The surface covered by this nanobody was a mostly helical face of a barstar (barnase inhibitor) domain-containing protein from Chitinimonas. It mixed exposed hydrophobic side chains with polar and charged ones, offering opportunities for packing, hydrogen bonds and salt bridges. All the structures and binding outcomes described here were computed, and none was measured in an experiment.

Target sequence: MPLIRIEFVNVSQVEDFYEQLEGQLELDYEMGHSLDAVYDVLTDTEGTIELVWHDAGFSRVALGDWFLRVMDVLNIVSTERDDLTVTLD

Starting nanobody: QVQLVESGGGMVQPGGSLRLSCAASGFTFSDYGMSWVRRAPGKGPEWVSTIYSFGGVPDYADSVKGRFTISRDNAKNTLYLQMNSLKPEDTALYYCAKLDFRLPEDERYWGQGTQVTVSS

The two are predicted to dock like this:
């Protein structure tokens, strides 16, 4: 199974998150820009996912409640699959 | 059915300490991230701290960092907030919340809250 490494850098707007996620997953379609779409994509991705969020505290301040919601998506996916690792730097 | 019951609030002088508890039932507690949120008189909700299930370091609002410590006991289905060096601006009704991205913010599960009052 492939190893997929996703790194978020300088995320200060919601669109930064989607652009970086899409750019690193190499999808053959445009994913929706919604948290349900993030859940679906991460759940449907085959292989081991190593996700690193650099400067997460900066992103939390910039994104507000939306940051908590996306962290919740990552949390739920991590309980539903054992091959997703989330690191907040 | 998700139930969250906060306790441990009270009146304390500036510089004092309190430990809040949140008893959770109706879901697999260890699978979910949990937050503390507070509402001061005349103000909207303010996020205080979050602890995740996937590990990592808990996160805190800048206003409480270094003074408050969030923790959880998965065996007892209980979330805690240790509050030290309390200030008058910490006066608020404190709620715990279960994170669930499928629910909008106003439909998140939280309890009735526990009042913390810091005054001389």
């Amino acid at each position: 199974m492939p190893l997929i490494r996703i790194e978020f850098v300088n995320v200060s707007q919601v669109e930064d998150f989607y652009e970086q996620l899409e750019g690193q997953l190499e999808l053959d379609y445009e994913m929706g820009h919604s948290l349900d779409a993030v859940y679906d994509v991460l759940t449907d991705t085959e292989g081991t996912i190593e996700l690193v969020w650099h400067d997460a505290g900066f992103s939390r301040v910039a994104l507000g409640d939306w940051f908590l919601r996306v962290m919740d998506v990552l949390n739920i996916v991590s309980t539903e699959r054992d091959d997703l690792t989330v690191t907040l730097d | 059915q998700v139930q969250l019951v906060e306790s441990g609030g009270g009146m304390v002088q500036p510089g004092g300490s309190l430990r809040l508890s949140c008893a959770a039932s109706g879901f697999t507690f260890s699978d979910y991230g949990m937050s503390w949120v507070r509402r001061a008189p005349g103000k909207g909700p303010e996020w205080v701290s979050t602890i995740y299930s996937f590990g990592g370091v808990p996160d805190y609002a800048d206003s409480v960092k270094g003074r408050f410590t969030i923790s959880r006991d998965n065996a007892k289905n209980t979330l805690y907030l240790q509050m030290n060096s309390l200030k008058p601006e910490d006066t608020a009704l404190y709620y715990c919340a279960k994170l669930d991205f499928r629910l909008p913010e106003d439909e998140r599960y939280w309890g009735q809250g526990t009042q913390v009052t810091v005054s001389s």

Residues are numbered sequentially along each chain, without an antibody numbering scheme. In the starting model, the binder's CDR3 placed F101 among target L35, D36, Y39, V73 and I76. In CDR2, Y52 lay against target M71 and S53 hydrogen-bonded to target N75. Salt bridges linked binder D59 and D62 to target R60, and binder R108 to target D65. Each mutant was made from and compared with the reference, meaning the best design so far, initially the starting nanobody.

The first mutant combined L103Q and P104V in CDR3, and predicted binding was weaker. Binder L103 had only grazed target R69, and P104 had no stable contact. The mutant could not be placed confidently on the target. Such sparse contacts did not explain the result, although replacing a proline may have changed the shape of the loop. The starting design remained the reference.

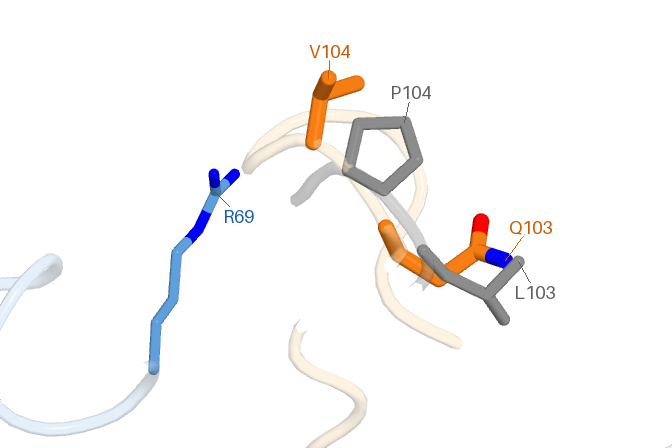
L103Q and P104V near target R69, with old side chains in gray, new ones in orange and target residues in blue. Throughout, dashed lines are the polar contacts of just the one model drawn; the text goes by what most predictions agree on, which may be fewer bonds.

D31R and G33A in CDR1, together with F54Q in CDR2, left predicted binding about the same. Binder R31 kept the backbone hydrogen bond to target N75 but lost the packing against T79, while A33 brushed target D72 and N75. Position 54 exchanged target L74, N75, V86 and L88 for T79, and binder Y52 gained contact with target N75. Gains and losses may have cancelled, and the mutant was set aside.

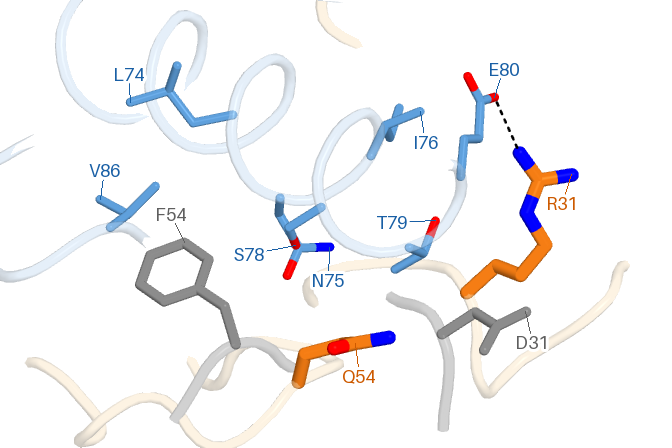
F54Q and D31R with target L74, N75, I76, S78, T79, E80 and V86.

Pairing G33A with the CDR2 mutation G55I was predicted to strengthen binding. Where glycine had made no lasting contact, binder I55 nestled against target M71, L74, N75 and V86. Its neighbour F54 shifted its packing from target N75 and V86 to S78 and T79. Binder Y52 gained target N75, D31 lost target T79, and A33 made only light contact. A branched hydrocarbon suits the largely nonpolar patch under I55, though its contribution was not separated from that of A33. This mutant became the reference.

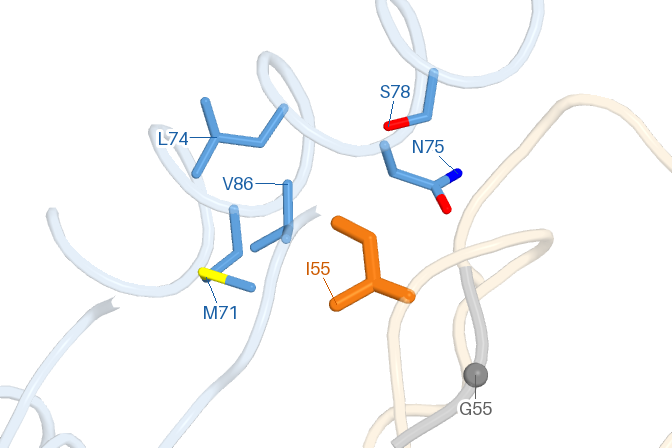
G55I with target M71, L74, N75, S78 and V86.

For F101Y in CDR3, the predicted effect was neutral. The tyrosine preserved most of the phenylalanine's packing and its backbone hydrogen bonds to target R69 and D72. It added a hydrogen bond to target D36 but no longer lay against Y39. The site apparently tolerated a hydroxyl on the ring without profiting from it, and F101 stayed.

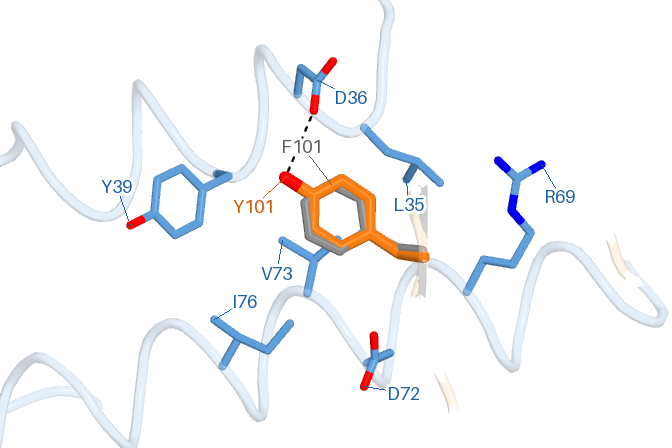
F101Y among target L35, D36, Y39, R69, D72, V73 and I76.

Y52K in CDR2 was predicted to weaken binding sharply. The tyrosine had rested on target M71 and N75, whereas the lysine mutant yielded no reliable model of the complex. A flexible, charged chain was probably a poor substitute for a flat ring against methionine, where burying a charge would be costly. The tyrosine was retained.

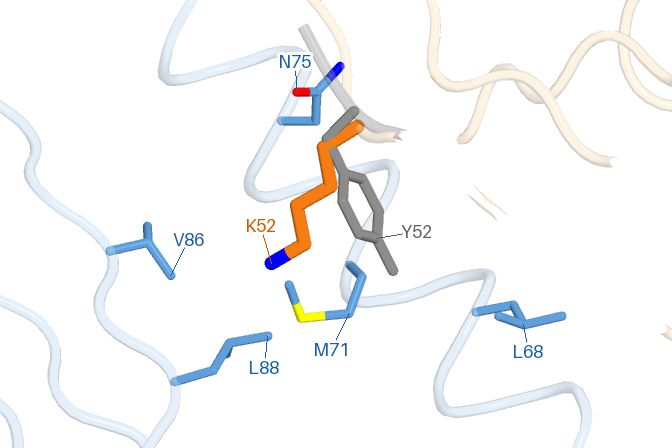
Y52K, laid onto the earlier design's pose, with target L68, M71, N75, V86 and L88.

The next mutant carried D31R in CDR1 with P104V and D106E in CDR3, and predicted binding was stronger. Binder D31 had made a backbone hydrogen bond to target N75, while the longer R31 bonded to both the backbone and side chain of target T79. Binder V104 just reached target R69, and position 106 still had no steady partner. Arginine is a versatile hydrogen-bond donor suited to this polar spot, but any of the mutations could have contributed. All three entered the reference.

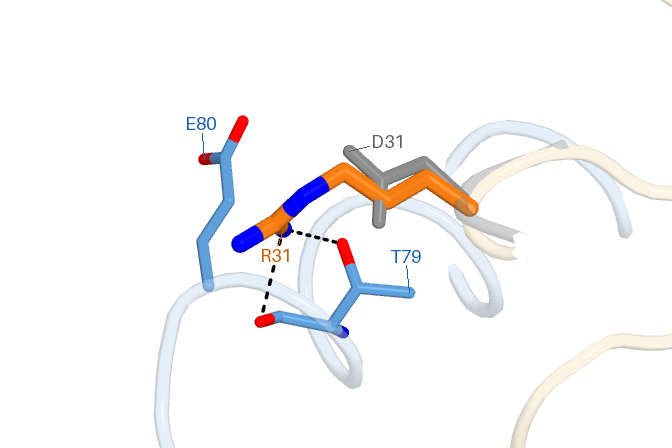
D31R beside target T79 and E80.

Y52V in CDR2 and D100E in CDR3 together had a negative predicted effect. The small valine kept target N75 but lost M71, and binder E100 put its negative charge close to target D72, which D100 had only skimmed. Binder F54 also left target N75, S78 and T79 for L74. Reduced packing and charge repulsion may have outweighed the new links from binder R31 to target E80 and binder T50 to target L68. Neither mutation was kept.

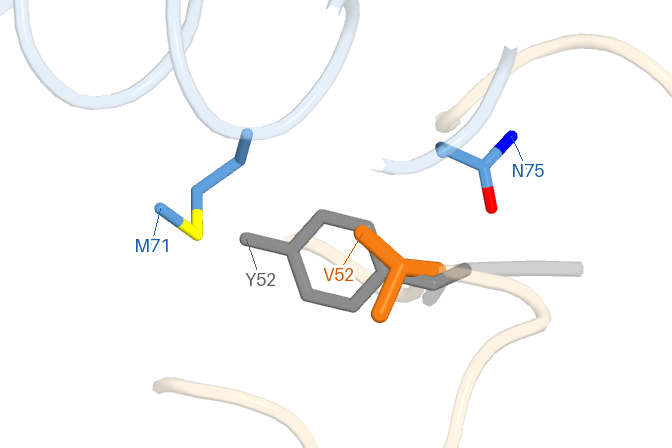
Y52V with target M71 and N75.

With R31H in CDR1 and L99F and F101M in CDR3, predicted binding was much weaker. The mutations replaced the binder's hydrogen-bonding partner for target T79, the leucine against target D72 and the extensively packed ring at 101. No convincing arrangement of the complex emerged, so the loss could not be traced to one position. The reference stood.

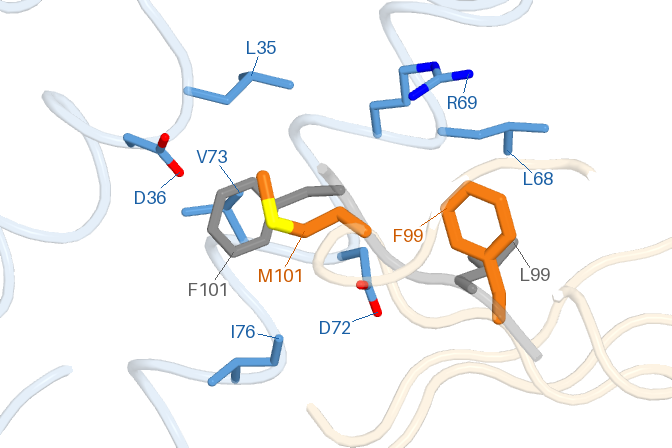
F101M and L99F with target L35, D36, L68, R69, D72, V73 and I76.

Combining I55M and D59Q in CDR2 with F101H was predicted to diminish binding greatly. In the reference, binder I55 and F101 covered hydrophobic patches and D59 paired with target R60. Glutamine cannot form that salt bridge, and histidine is smaller and more polar than phenylalanine. These remained possible explanations only, because the mutant's placement was uncertain. It was discarded.

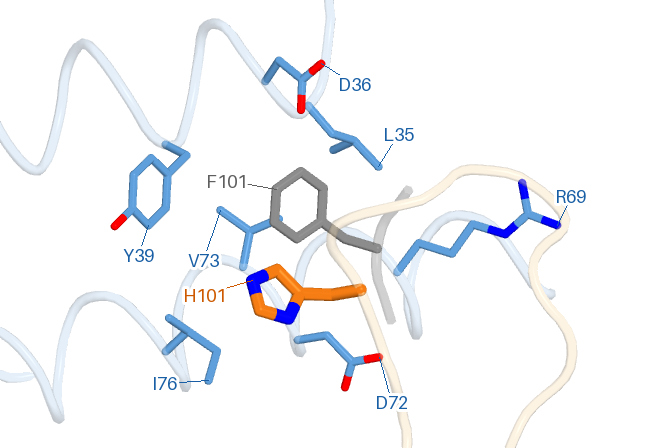
F101H among target L35, D36, Y39, R69, D72, V73 and I76.

The predicted effect of R31E with F54G was strongly negative. Both binder residues had contacted target T79, with F54 also reaching N75 and S78, and the mutant had no dependable binding geometry. Glycine removed a side chain and may have loosened CDR2, while glutamate may have been repelled by target E80. Neither was carried forward.

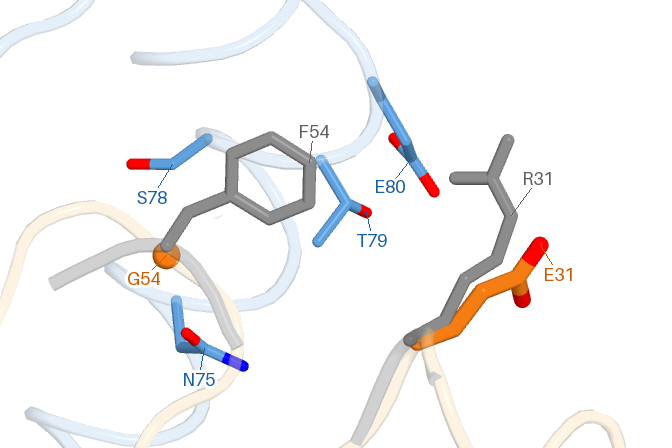
F54G and R31E, laid onto the earlier design's pose, with target N75, S78, T79 and E80.

V57I in CDR2 was predicted to weaken binding. Neither valine nor isoleucine made a stable contact with the target, so the contacts offered no explanation. Even a conservative change could matter in these predictions, and V57 stayed.

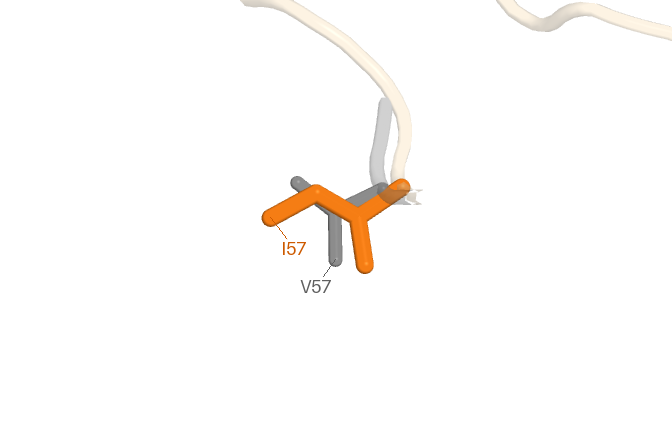
V57I, with no target residue close enough to be drawn.

A mutant bearing T50S and Y52W in CDR2 along with F101H had far weaker predicted binding. Binder T50 had lightly touched target L68, while Y52 and F101 had supplied aromatic packing. The new contacts could not be modelled with confidence. A bulkier ring at 52 or a more polar one at 101 might have spoiled the fit, and the reference was unchanged.

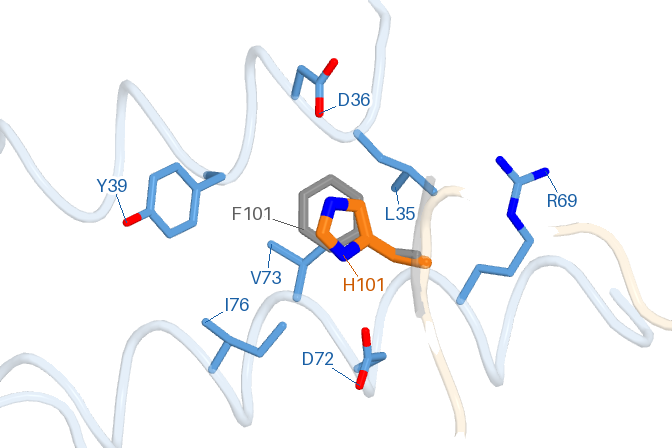
F101H with target L35, D36, Y39, R69, D72, V73 and I76.

S53G in CDR2 was predicted to diminish binding. Serine had held target N75 through both backbone and side-chain hydrogen bonds, and glycine kept only the backbone one. This single mutation suggested that the hydroxyl was useful, although glycine's added flexibility could also have played a part. Serine was retained.

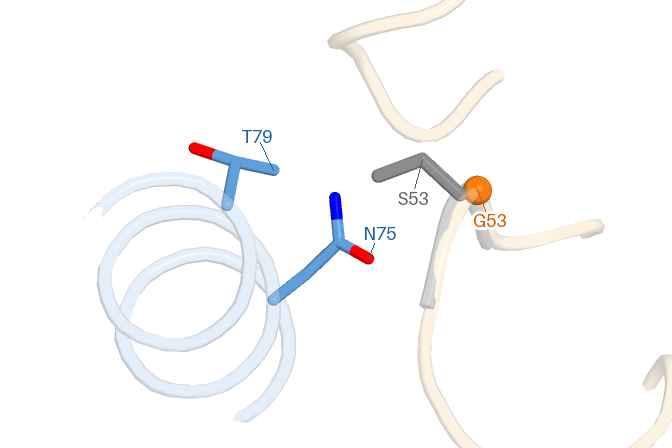
S53G beside target N75 and T79.

When Y52W was joined by F101V and L103E in CDR3, predicted binding was much weaker. The mutant found no well-defined position on the target. Valine probably could not span the site that binder F101 had occupied, but the tryptophan may also have disturbed packing at target M71, and the effect of a glutamate near target R69 was unknown. All three were dropped.

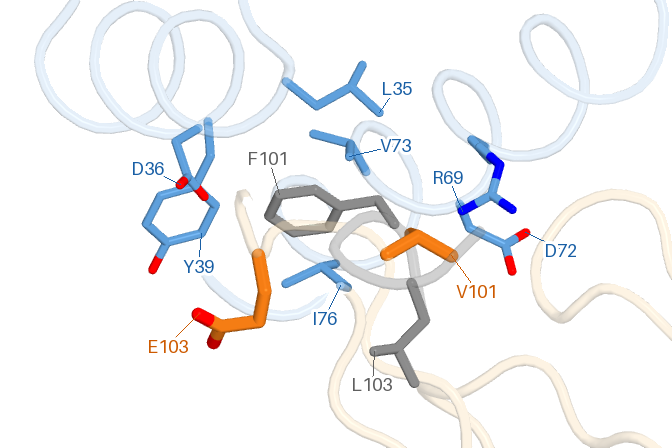
F101V and L103E with target L35, D36, Y39, R69, D72, V73 and I76.

F54Q on its own was predicted to boost binding. Glutamine kept the backbone hydrogen bond to target N75 and the packing against S78 and T79, and neighbouring binder I55 gained a backbone hydrogen bond to N75. With I55 covering the hydrophobic patch, position 54 faced polar residues that plausibly suited an amide. The same mutation had earlier been part of a neutral combination lacking I55, a reminder that a group's result does not settle each member's value. This mutant became the reference.

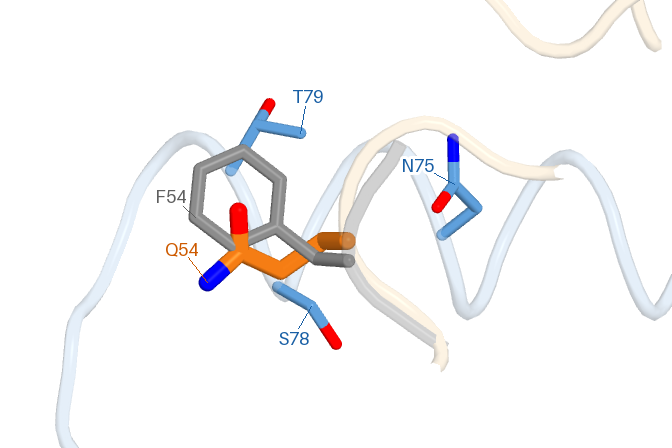
F54Q with target N75, S78 and T79.

R108N in CDR3 had a large negative predicted effect. The arginine had formed a salt bridge with target D65, despite lying near the positive target R69. The shorter, neutral asparagine made no steady contact, and binder L99 lost its packing against target D72. The salt bridge may therefore have helped to seat CDR3, and R108 was kept.

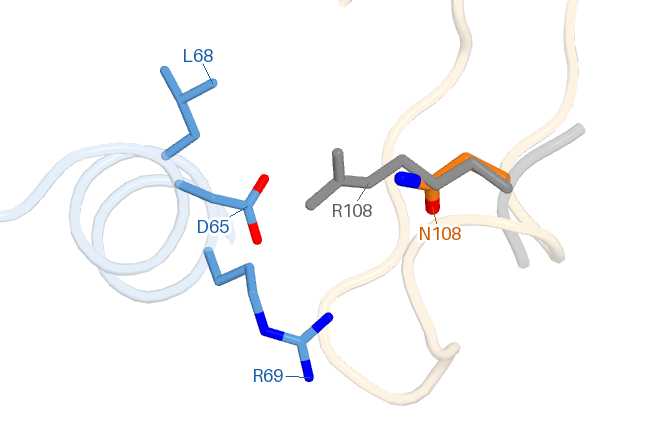
R108N near target D65, L68 and R69.

The CDR3 mutations L103W, E105K and R108F were together predicted to weaken binding markedly. None of the new side chains engaged the target consistently. E105K removed a like-charge approach to target D65 without creating a salt bridge, while R108F removed the existing bridge. Binder F101 also lost its hold on target R69, and a new contact between binder Y32 and target I76 apparently did not compensate. The mutant was set aside.

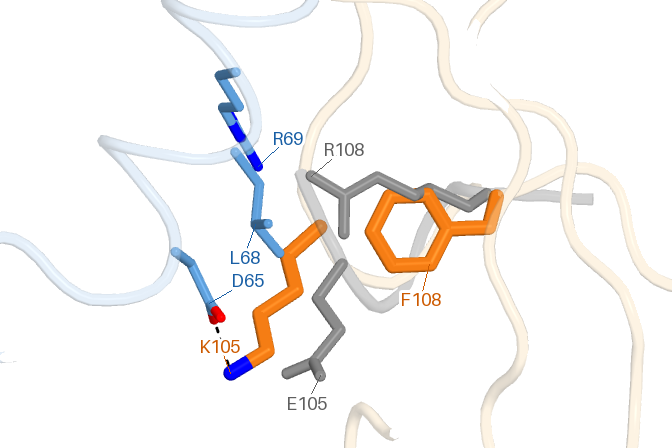
R108F and E105K near target D65, L68 and R69.

For S53A and Q54F combined with R108L, predicted binding was far weaker. The complex was too uncertain for its contacts to be read. The result was consistent with the single mutants, since it removed the hydroxyl that bonded to target N75, restored the less favored phenylalanine at 54 and eliminated the charge paired with target D65. The reference did not change.

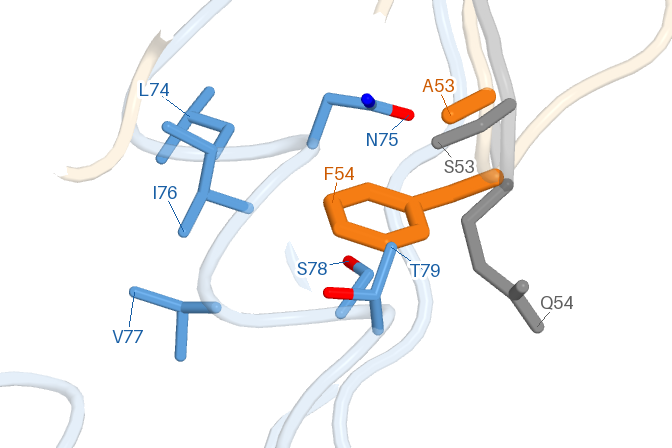
Q54F and S53A, laid onto the earlier design's pose, with target L74 through T79.

S53G was tested again, now beside Q54, and the predicted effect was strongly negative. Glycine again lost the side-chain hydrogen bond to target N75, and this time binder I55 lost its backbone bond to N75 as well. The larger penalty suggested that serine helped to organize the surrounding loop, and S53 stayed.

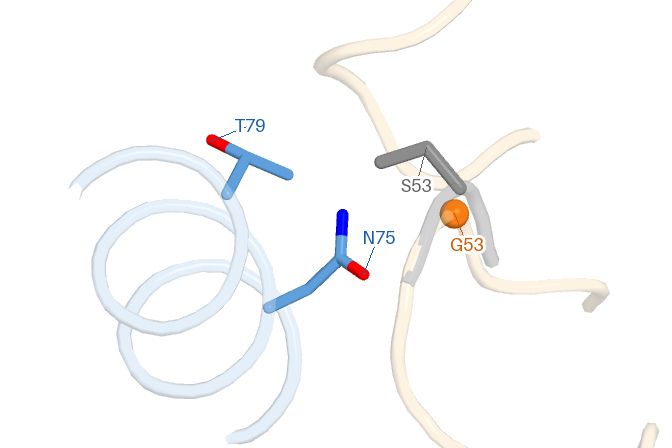
S53G with target N75 and T79.

The best design overall was the reference established by F54Q, which carried D31R, G33A, F54Q, G55I, P104V and D106E. Its predicted binding was far stronger than that of the starting nanobody, and its interface was modelled with confidence.

Final nanobody: QVQLVESGGGMVQPGGSLRLSCAASGFTFSRYAMSWVRRAPGKGPEWVSTIYSQIGVPDYADSVKGRFTISRDNAKNTLYLQMNSLKPEDTALYYCAKLDFRLVEEERYWGQGTQVTVSS

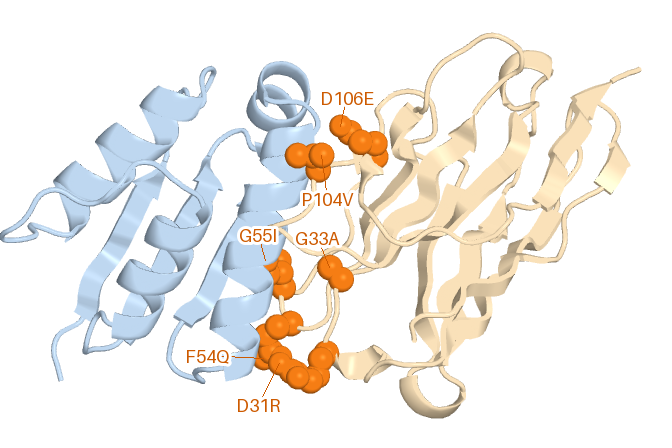
The whole final complex, with the target in pale blue, the binder in pale orange and side chains that differ from the start as orange spheres.

Against this target, the predictions favored a CDR2 that combined hydrophobic packing with hydrogen bonds to target N75. That meant tyrosine at binder 52 against target M71, serine at 53, glutamine at 54 beside target S78 and T79, and isoleucine at 55 over target M71, L74 and V86. In CDR3 they favored phenylalanine or tyrosine at 101, in the site lined by target L35, V73 and I76, and arginine at 108 opposite target D65. Binder W47, D59 and D62 around target R60, and L99 against target D72, also formed part of the interface, though none was tested alone. The case for binder R31, A33, V104 and E106 was less clear, since they arrived in combinations and were not among the final model's main contacts.

The predictions argued against lysine at binder 52, glycine at 53, isoleucine at 57 and loss of the positive charge at 108. Valine or tryptophan at 52, and histidine, methionine or valine at 101, also looked best avoided, with the caution that each was seen only alongside other mutations.